Mutational analysis of a minibinder against an archaeal Roadblock/LAMTOR2 domain-containing protein

The starting design is a helical minibinder of 94 residues that lies across a helix and the neighbouring strands of its target, an archaeal Roadblock/LAMTOR2 domain-containing protein.

Target sequence: MEGPKQELPDILFLVLHEGGTLIYAYPPIGKQGHSLASLVSAISALGEQLLGKTEEVSHTSVGKYTVSFLQQGEVIYSLFISKKCEGDFRGLLLTLSDLVRSDFPAQISDGILEMEGGTEDLTRNIEGTIKTYRRLLK

Starting design: SPKIALAFKRMLNELKDNSGGGSDKYKEKLKELKKKFDELFDLYEEIQSDGDPITEEERKELRKKYKEVAKALLEAFFDADKFEAIEELLEALQ

Structure prediction before any mutation:
């Protein structure tokens, strides 16, 4: 698309493999999400190579978003939050990553998140967690 | 490092698939992004060159420059002109 810039949702959660493959996104996003996953993966890999592995959440401000990510094993969890919705984004990212690891541990062990019956249960849990986060901002 | 090279090659392929076209505006932005990337790697090589363990101050400086590169890359993604700059940066790194 060569038109105006597209905006991301106010809160976007991504699960991606360290090689750049988008495993899961909430809310669902199109082709732009695959490019964003590849970019976040490259940034995380660069940081690991230069600074070593860490269990801490990394973050930076980009335009009207705070972008954070956390690598655990071969999986990277990333959160894009509009600054108007900014609160405890580290806690949110940790909670969402725990939902993925706790609810679907076998599927992510190979760096590929495959879910029997699709991702409906995961999406319901993630949506509920984000709604609780938004409620606590007020 | 093979992991970094793979990650950036994959990023280049994704950005190339999504690029619109070139303009003179993004060439200056590409130069600035490449300069930040070069500064980051020059610092990294300087720290590694003497064989001494990285100091806490050196690690802090390296983390600061890494964050500047990460921010610039993400900003380029959100800006169509800067998006094309990332594509040319990746070609320049070959």
């Amino acid at each position: 698309m060569e038109g105006p810039k597209q905006e991301l949702p106010d809160i976007l959660f991504l699960v991606l493999h360290e090689g750049g493959t988008l495993i899961y996104a909430y809310p669902p996003i199109g082709k732009q999400g695959h490019s964003l996953a590849s970019l976040v993966s490259a940034i995380s890999a660069l940081g690991e190579q230069l600074l070593g592995k860490t269990e801490e959440v990394s973050h930076t401000s980009v335009g009207k978003y705070t972008v954070s990510f956390l690598q655990q094993g071969e999986v990277i969890y990333s959160l894009f939050i509009s600054k108007k919705c900014e609160g405890d984004f580290r806690g949110l990212l940790l909670t969402l990553s725990d939902l993925v690891r706790s609810d679907f541990p076998a599927q992510i062990s190979d760096g590929i998140l495959e879910m029997e019956g699709g991702t409906e249960d995961l999406t319901r849990n993630i949506e509920g967690t984000i709604k609780t986060y938004r409620r606590l901002l007020k | 490092s093979p992991k970094i090279a793979l990650a950036f090659k994959r990023m280049l392929n994704e950005l190339k698939d999504n690029s619109g076209g070139g303009s003179d505006k993004y060439k200056e932005k590409l130069k600035e992004l490449k300069k930040k990337f070069d500064e980051l790697f020059d610092l990294y090589e300087e720290i590694q060159s003497d064989g001494d363990p990285i100091t806490e101050e050196e690690r802090k400086e390296l983390r600061k420059k890494y964050k500047e590169v990460a921010k610039a890359l993400l900003e380029a993604f959100f800006d169509a002109d800067k998006f094309e700059a990332i594509e040319e940066l990746l070609e320049a790194l070959q």

Binder helix 3 supplies most of the interface. Its Tyr66, Ala70, Leu73 and Phe77 follow the target helix from Ser35 to Leu51, while its Leu74 and Phe78 reach the strands around target Val62. All structures and binding effects here are computed estimates that await experimental testing.

Step 1. Asp79→Glu lengthens an acidic helix 3 residue that has no lasting target contact. The variant ranks better and becomes the baseline. Glu79 also lacks a stable partner, so direct contacts do not explain the gain, although the binder's Ala5 backbone now hydrogen-bonds to target Gln49.

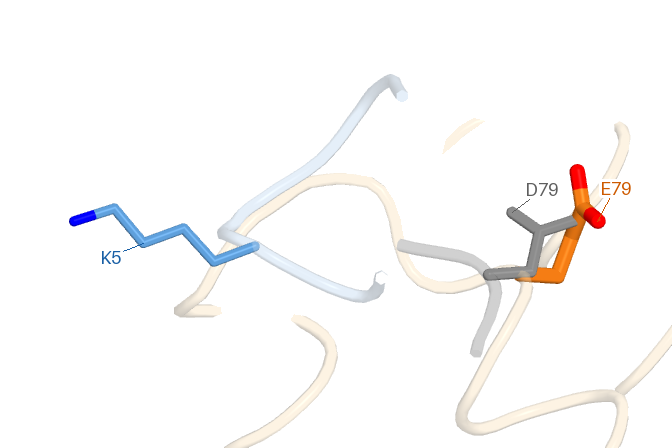
Asp79→Glu near target Lys5, with the old side chain gray, the new one orange and target residues blue. These views use one predicted model apiece and draw its polar contacts as dashes; the text goes by what most predictions agree on, which may be fewer bonds.

Step 2. Arg63→Tyr replaces a helix 3 arginine resting against target Leu51. Predicted affinity is essentially unchanged, and the baseline stands. The ring also meets Leu51, suggesting that it can stand in for the nonpolar stem of arginine.

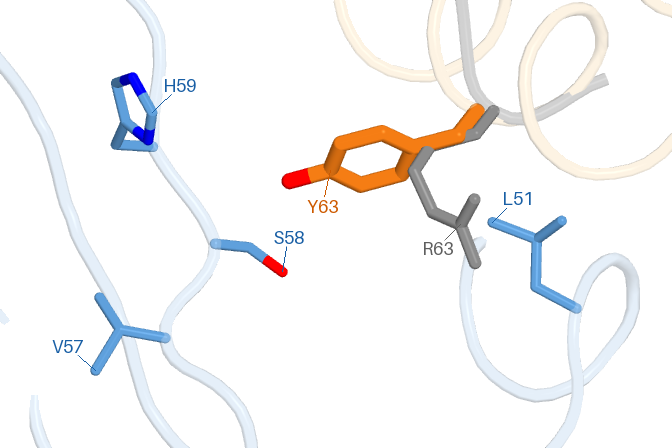
Arg63→Tyr with target Leu51, Val57, Ser58 and His59.

Step 3. Arg63→Tyr/Phe78→Val repeats that mutation beside target Leu51 and removes a ring lodged among target Leu8, Val62, Tyr65 and Phe80. This design is expected to be a far weaker binder and is dropped. Tyr63 retains Leu51, but Val78 holds no persistent contact, making the vacated hydrophobic patch the likely cause.

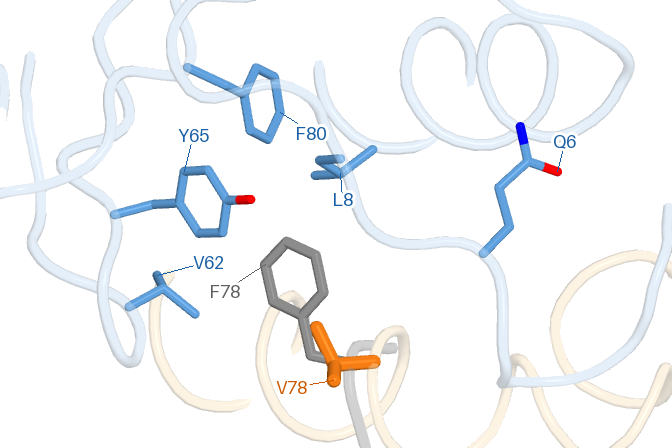
Phe78→Val with target Gln6, Leu8, Val62, Tyr65 and Phe80.

Step 4. Ala70→Glu puts a charge on helix 3 where a methyl group meets target Ile43. The variant ranks worse and is set aside. Glu70 still reaches Ile43 and adds a hydrogen bond to target Thr60, which probably fails to repay the cost of partly burying a carboxylate.

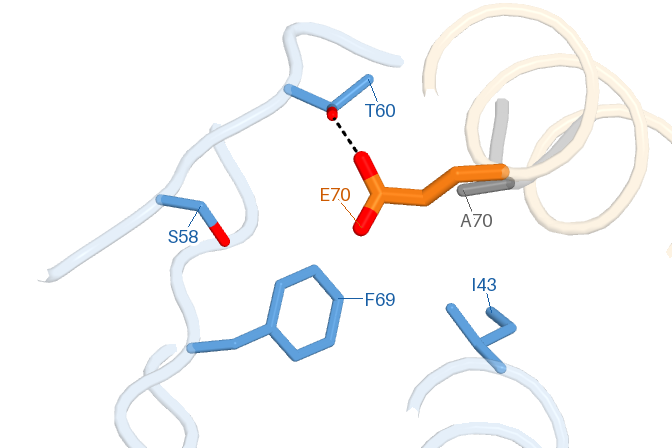
Ala70→Glu with target Ile43, Ser58, Thr60 and Phe69.

Step 5. Phe78→Val, now alone, shrinks the side chain facing target Leu8, Val62, Tyr65 and Phe80. Predicted affinity is far lower, so Phe78 stays. Valine only grazes Val62 and appears too short to fill the patch, a defect sufficient to account for step 3.

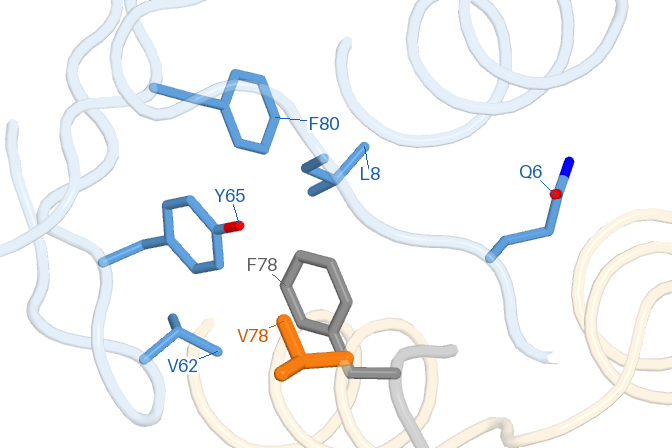
Phe78→Val with target Gln6, Leu8, Val62, Tyr65 and Phe80.

Step 6. Glu14→Phe/Lys67→Leu changes a helix 1 residue with no regular target partner and a helix 3 lysine hydrogen-bonded to the backbone of target His59. The design is predicted to bind more tightly, and both mutations enter the baseline. Phe14 remains off the interface, and Leu67 only brushes target Ser58, His59 and Thr60. Elsewhere, binder Ile4 and Phe8 gain target Leu50, and binder Arg63 hydrogen-bonds to target Ser58. A small shift in seating may be responsible, but neither mutation can be credited separately.

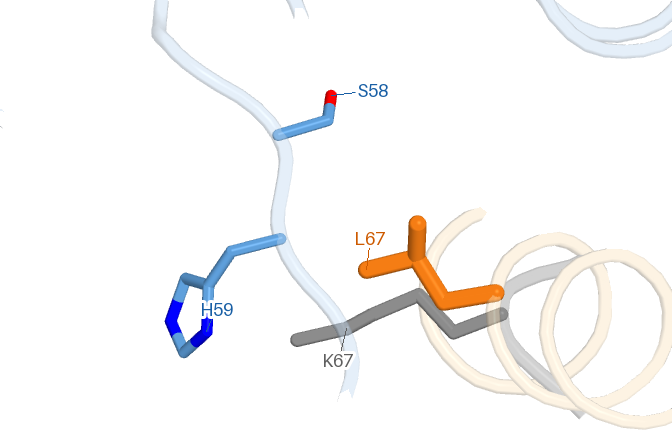
Lys67→Leu with target Ser58 and His59.

Step 7. Arg63→Gln/Leu67→Ile alters that lightly engaged leucine and an arginine that touches target Leu51, forms a salt bridge with Glu56 and hydrogen-bonds to Ser58. The variant ranks about level with the baseline and is not adopted. Ile67 behaves much like leucine, and Gln63 keeps only Leu51, so the arginine's polar contacts seem dispensable.

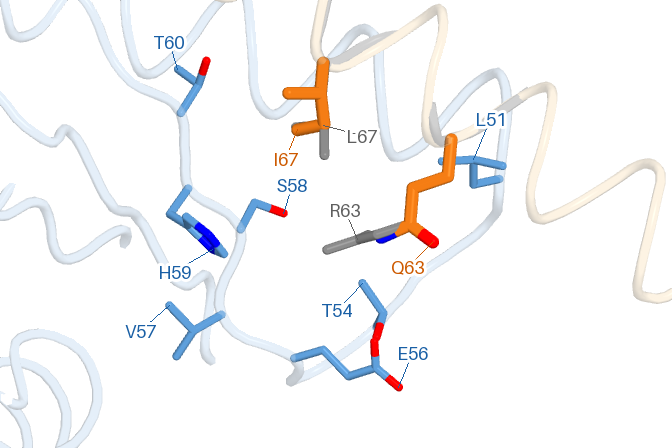
Arg63→Gln/Leu67→Ile with target Leu51, Glu56, Ser58, His59 and Thr60.

Step 8. Tyr66→Phe/Glu79→Met replaces an unpartnered glutamate and a tyrosine that lies against target Ile43, Leu46, Gly47 and Leu50 while hydrogen-bonding to the Ile43 backbone. Predicted affinity is lower, and neither mutation is kept. Phe66 preserves most of the nonpolar contact but cannot form the bond, while Met79 meets target Met1. The missing hydroxyl is a plausible cause, though this pair does not isolate it.

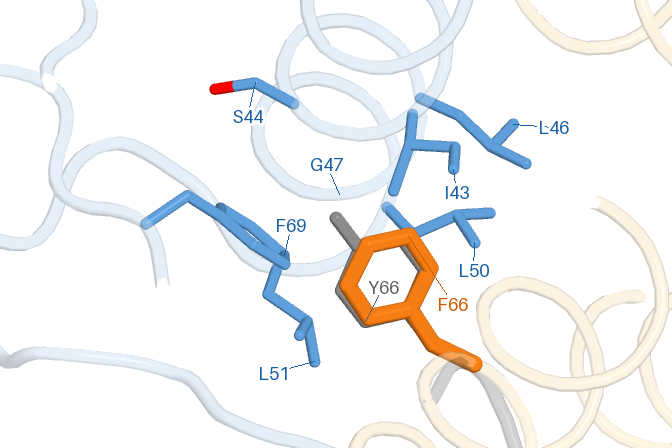
Tyr66→Phe with target Ile43, Leu46, Gly47, Leu50 and Phe69.

Step 9. Tyr66→Thr exchanges the same tyrosine, spanning target Ile43 to Leu50, for a small hydroxyl-bearing residue. The variant is expected to be a weaker binder and is discarded. Thr66 reaches only target Leu46, which suggests that the position needs a ring both to cover the helix and to carry a hydroxyl to its backbone.

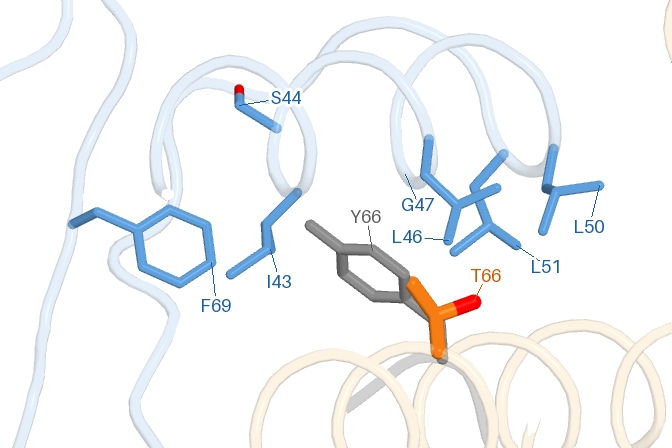
Tyr66→Thr with target Ile43, Leu46, Gly47 and Leu50.

Step 10. Ala80→Asn enlarges a residue in the loop after helix 3 that skims target Pro4. It ranks worse, leaving alanine in place. Asn80 makes the same faint contact, so the cause may be indirect: binder Phe83 loses Pro4, and binder Phe77 loses target Gln32.

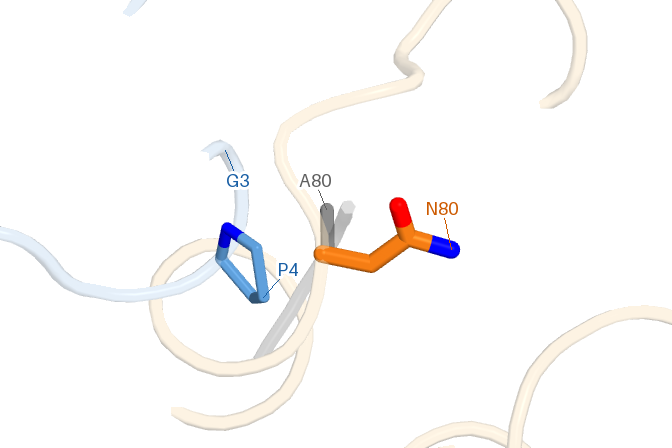
Ala80→Asn with target Gly3 and Pro4.

Step 11. Asn18→Asp/Asp81→Gly alters a helix 1 residue outside the interface and a loop residue in marginal contact with target Glu2. The design is predicted to bind more weakly and is not retained. Asp18 finds no partner, and Gly81 only grazes target Glu2, Gly3 and Pro4. Binder Phe77 and Phe83 lose the same contacts as in step 10. Glycine may loosen the loop, but the two effects cannot be separated.

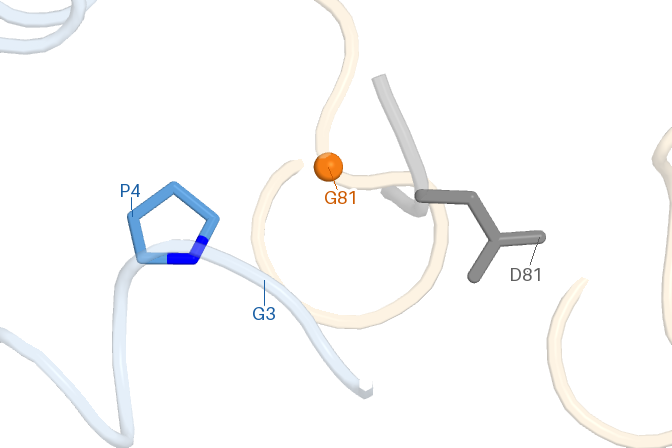
Asp81→Gly with target Gly3 and Pro4, the old binder superimposed on the new pose.

Step 12. Met11→Asn puts a shorter, polar side chain at a helix 1 position with no sustained target contact. Predicted affinity is higher, making this the new baseline. Asn11 does not engage the target either, but binder Pro2 and Ile4 gain contacts with target Gln49, and Ile4 also with Ala45, while binder Ile4, Phe8 and Leu62 leave target Leu50. The benefit may come from a repositioning of helix 1.

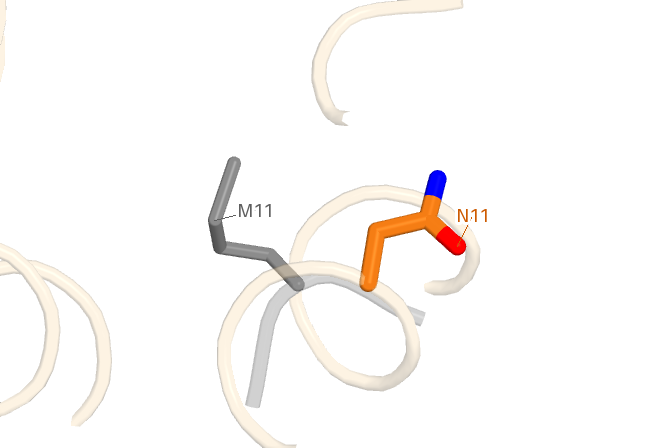
Met11→Asn, with no target residue near enough to draw.

Step 13. Arg63→Glu/Leu90→Ala reverses the charge beside target Leu51 and Ser58 and trims a helix 4 leucine covering target Ser35, Ser38 and Leu39. The pair ranks worse and is dropped. Glu63 keeps Leu51 but loses the Ser58 hydrogen bond, and Ala90 scarcely reaches the target. Lost packing or repulsion from nearby target Glu56 could each contribute.

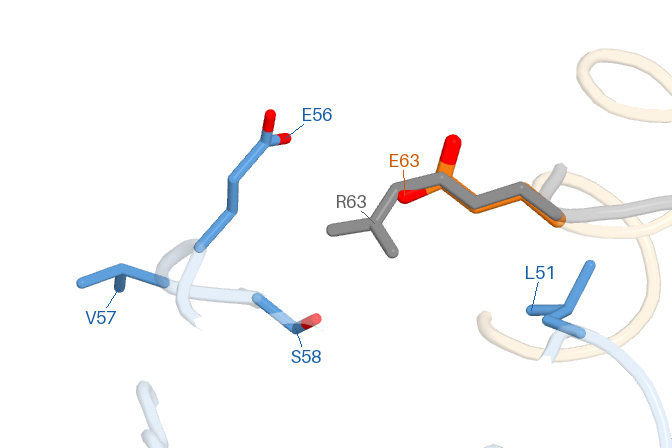
Arg63→Glu with target Leu51, Glu56, Val57 and Ser58.

Step 14. Leu74→Lys replaces a helix 3 leucine surrounded by target Leu39, Ile43, Val62, Val67 and Phe80. The variant is expected to be a much weaker binder, so leucine stays. No reliable bound arrangement emerges, probably because this hydrophobic hollow cannot accommodate a charged amine.

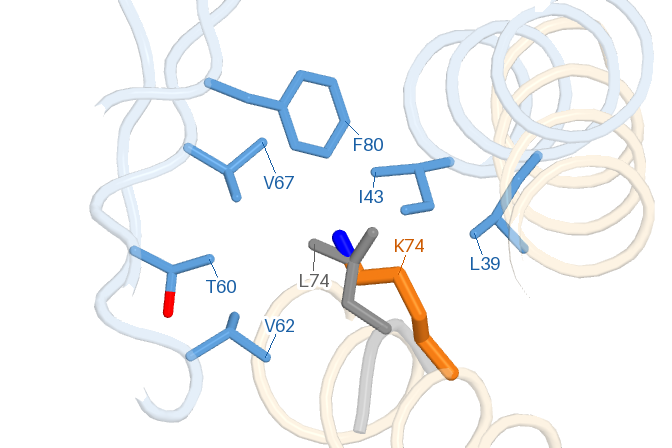
Leu74→Lys, overlaid on the baseline pose, with target Leu39, Ile43, Val62, Val67 and Phe80.

Step 15. Phe77→Arg exchanges a helix 3 ring lying over target Ser35, Leu36 and Leu39. Predicted affinity is much lower, and the baseline holds. Arg77 still touches both leucines and hydrogen-bonds to Ser35, but its charged group is presumably a poor substitute for a ring on this largely nonpolar surface.

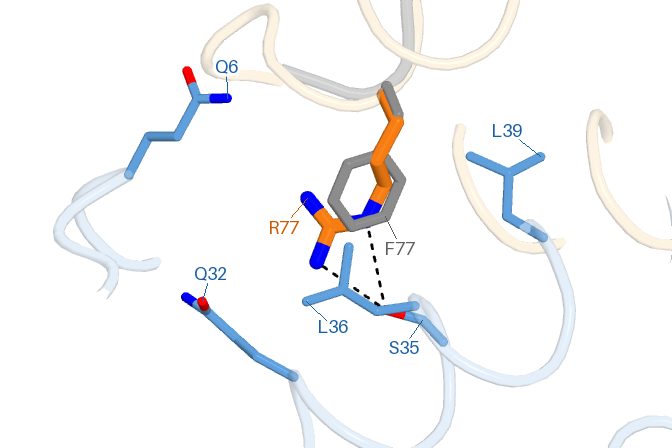
Phe77→Arg with target Gln32, Ser35, Leu36 and Leu39.

Step 16. Phe37→Ile substitutes a branched side chain for a helix 2 ring touching target Leu46. The design ranks worse and is set aside. Ile37 appears too short to reach Leu46, and binder Pro2 and Ile4 lose the contacts gained in step 12.

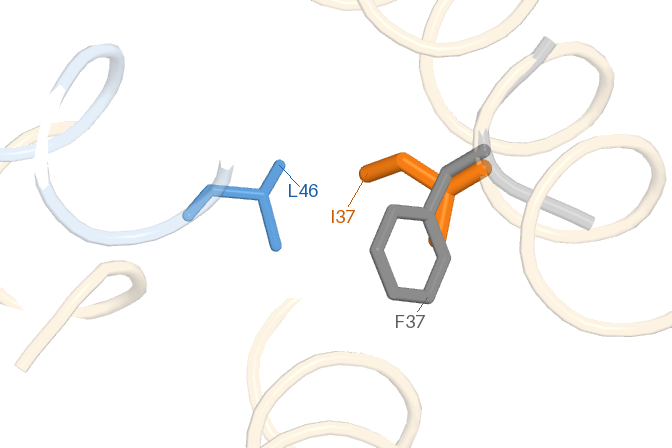
Phe37→Ile with target Leu46.

Step 17. Glu75→Asp shortens a helix 3 residue that brushes target Val62. Predicted affinity stays about the same, and Glu75 is retained. Asp75 makes fuller contact with Val62, but with the charge conserved, this peripheral difference seems to matter little.

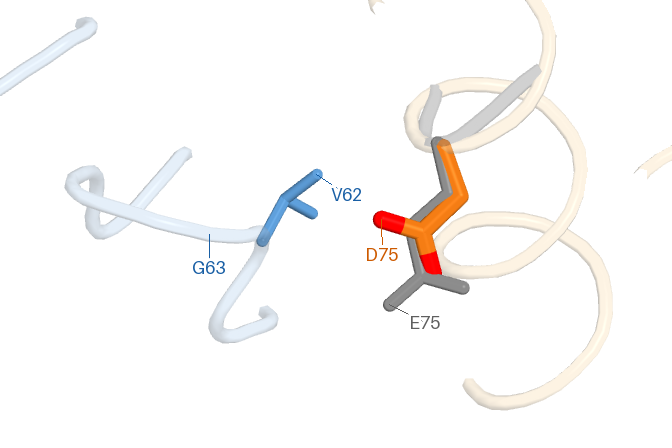
Glu75→Asp with target Val62 and Gly63.

Step 18. Leu90→Phe enlarges the helix 4 residue over target Ser35, Ser38 and Leu39. The variant is predicted to bind more weakly and is not kept. Phe90 retains Ser35 and Leu39 but loses Ser38, suggesting that leucine's shape fits this surface more closely.

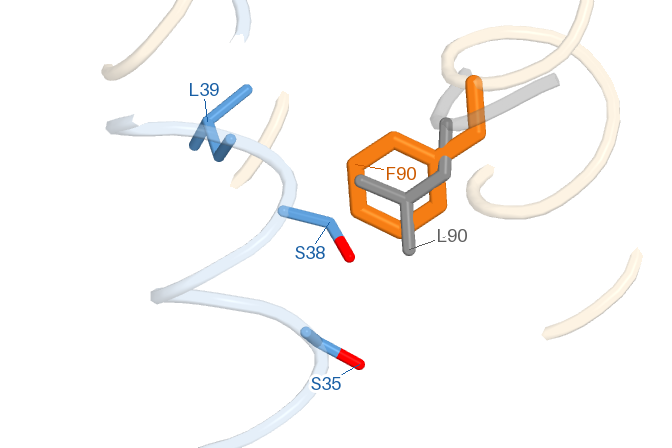
Leu90→Phe with target Ser35, Ser38 and Leu39.

The best design overall is the step 12 baseline, Met11→Asn/Glu14→Phe/Lys67→Leu/Asp79→Glu. It ranks far better than the start and has a confidently predicted interface, in which binder Glu79 forms a salt bridge with target Lys5.

Final design: SPKIALAFKRNLNFLKDNSGGGSDKYKEKLKELKKKFDELFDLYEEIQSDGDPITEEERKELRKKYLEVAKALLEAFFEADKFEAIEELLEALQ

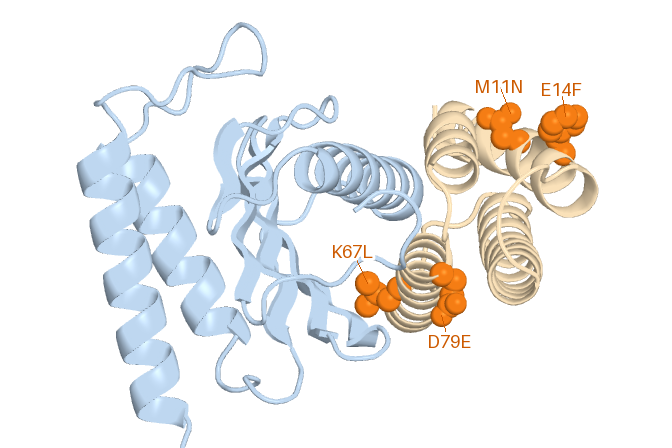
The final complex, with the target pale blue, the binder pale orange and side chains that differ from the start as orange spheres.

The predictions favor a binder that covers the target's helix and adjoining strands with a closely fitted hydrophobic face. On binder helix 3, this means leucine at 74, aromatic rings at 77 and 78, a small nonpolar residue at 70, and a tyrosine at 66 that can hydrogen-bond to the backbone of target Ile43. Binder Phe37 and Leu90 flank this core and are preferred over the other hydrophobic residues tried there.

The predictions disfavor charges at binder positions 70, 74 and 77, even where a hydrogen bond is gained, as well as small side chains at 66 and 78 and asparagine at 80. Position 63 tolerates tyrosine and apparently glutamine, and 75 accepts either acidic residue. The predicted gains come from mutations at the rim or outside the interface, which probably act in part by adjusting how the unchanged core sits on the target.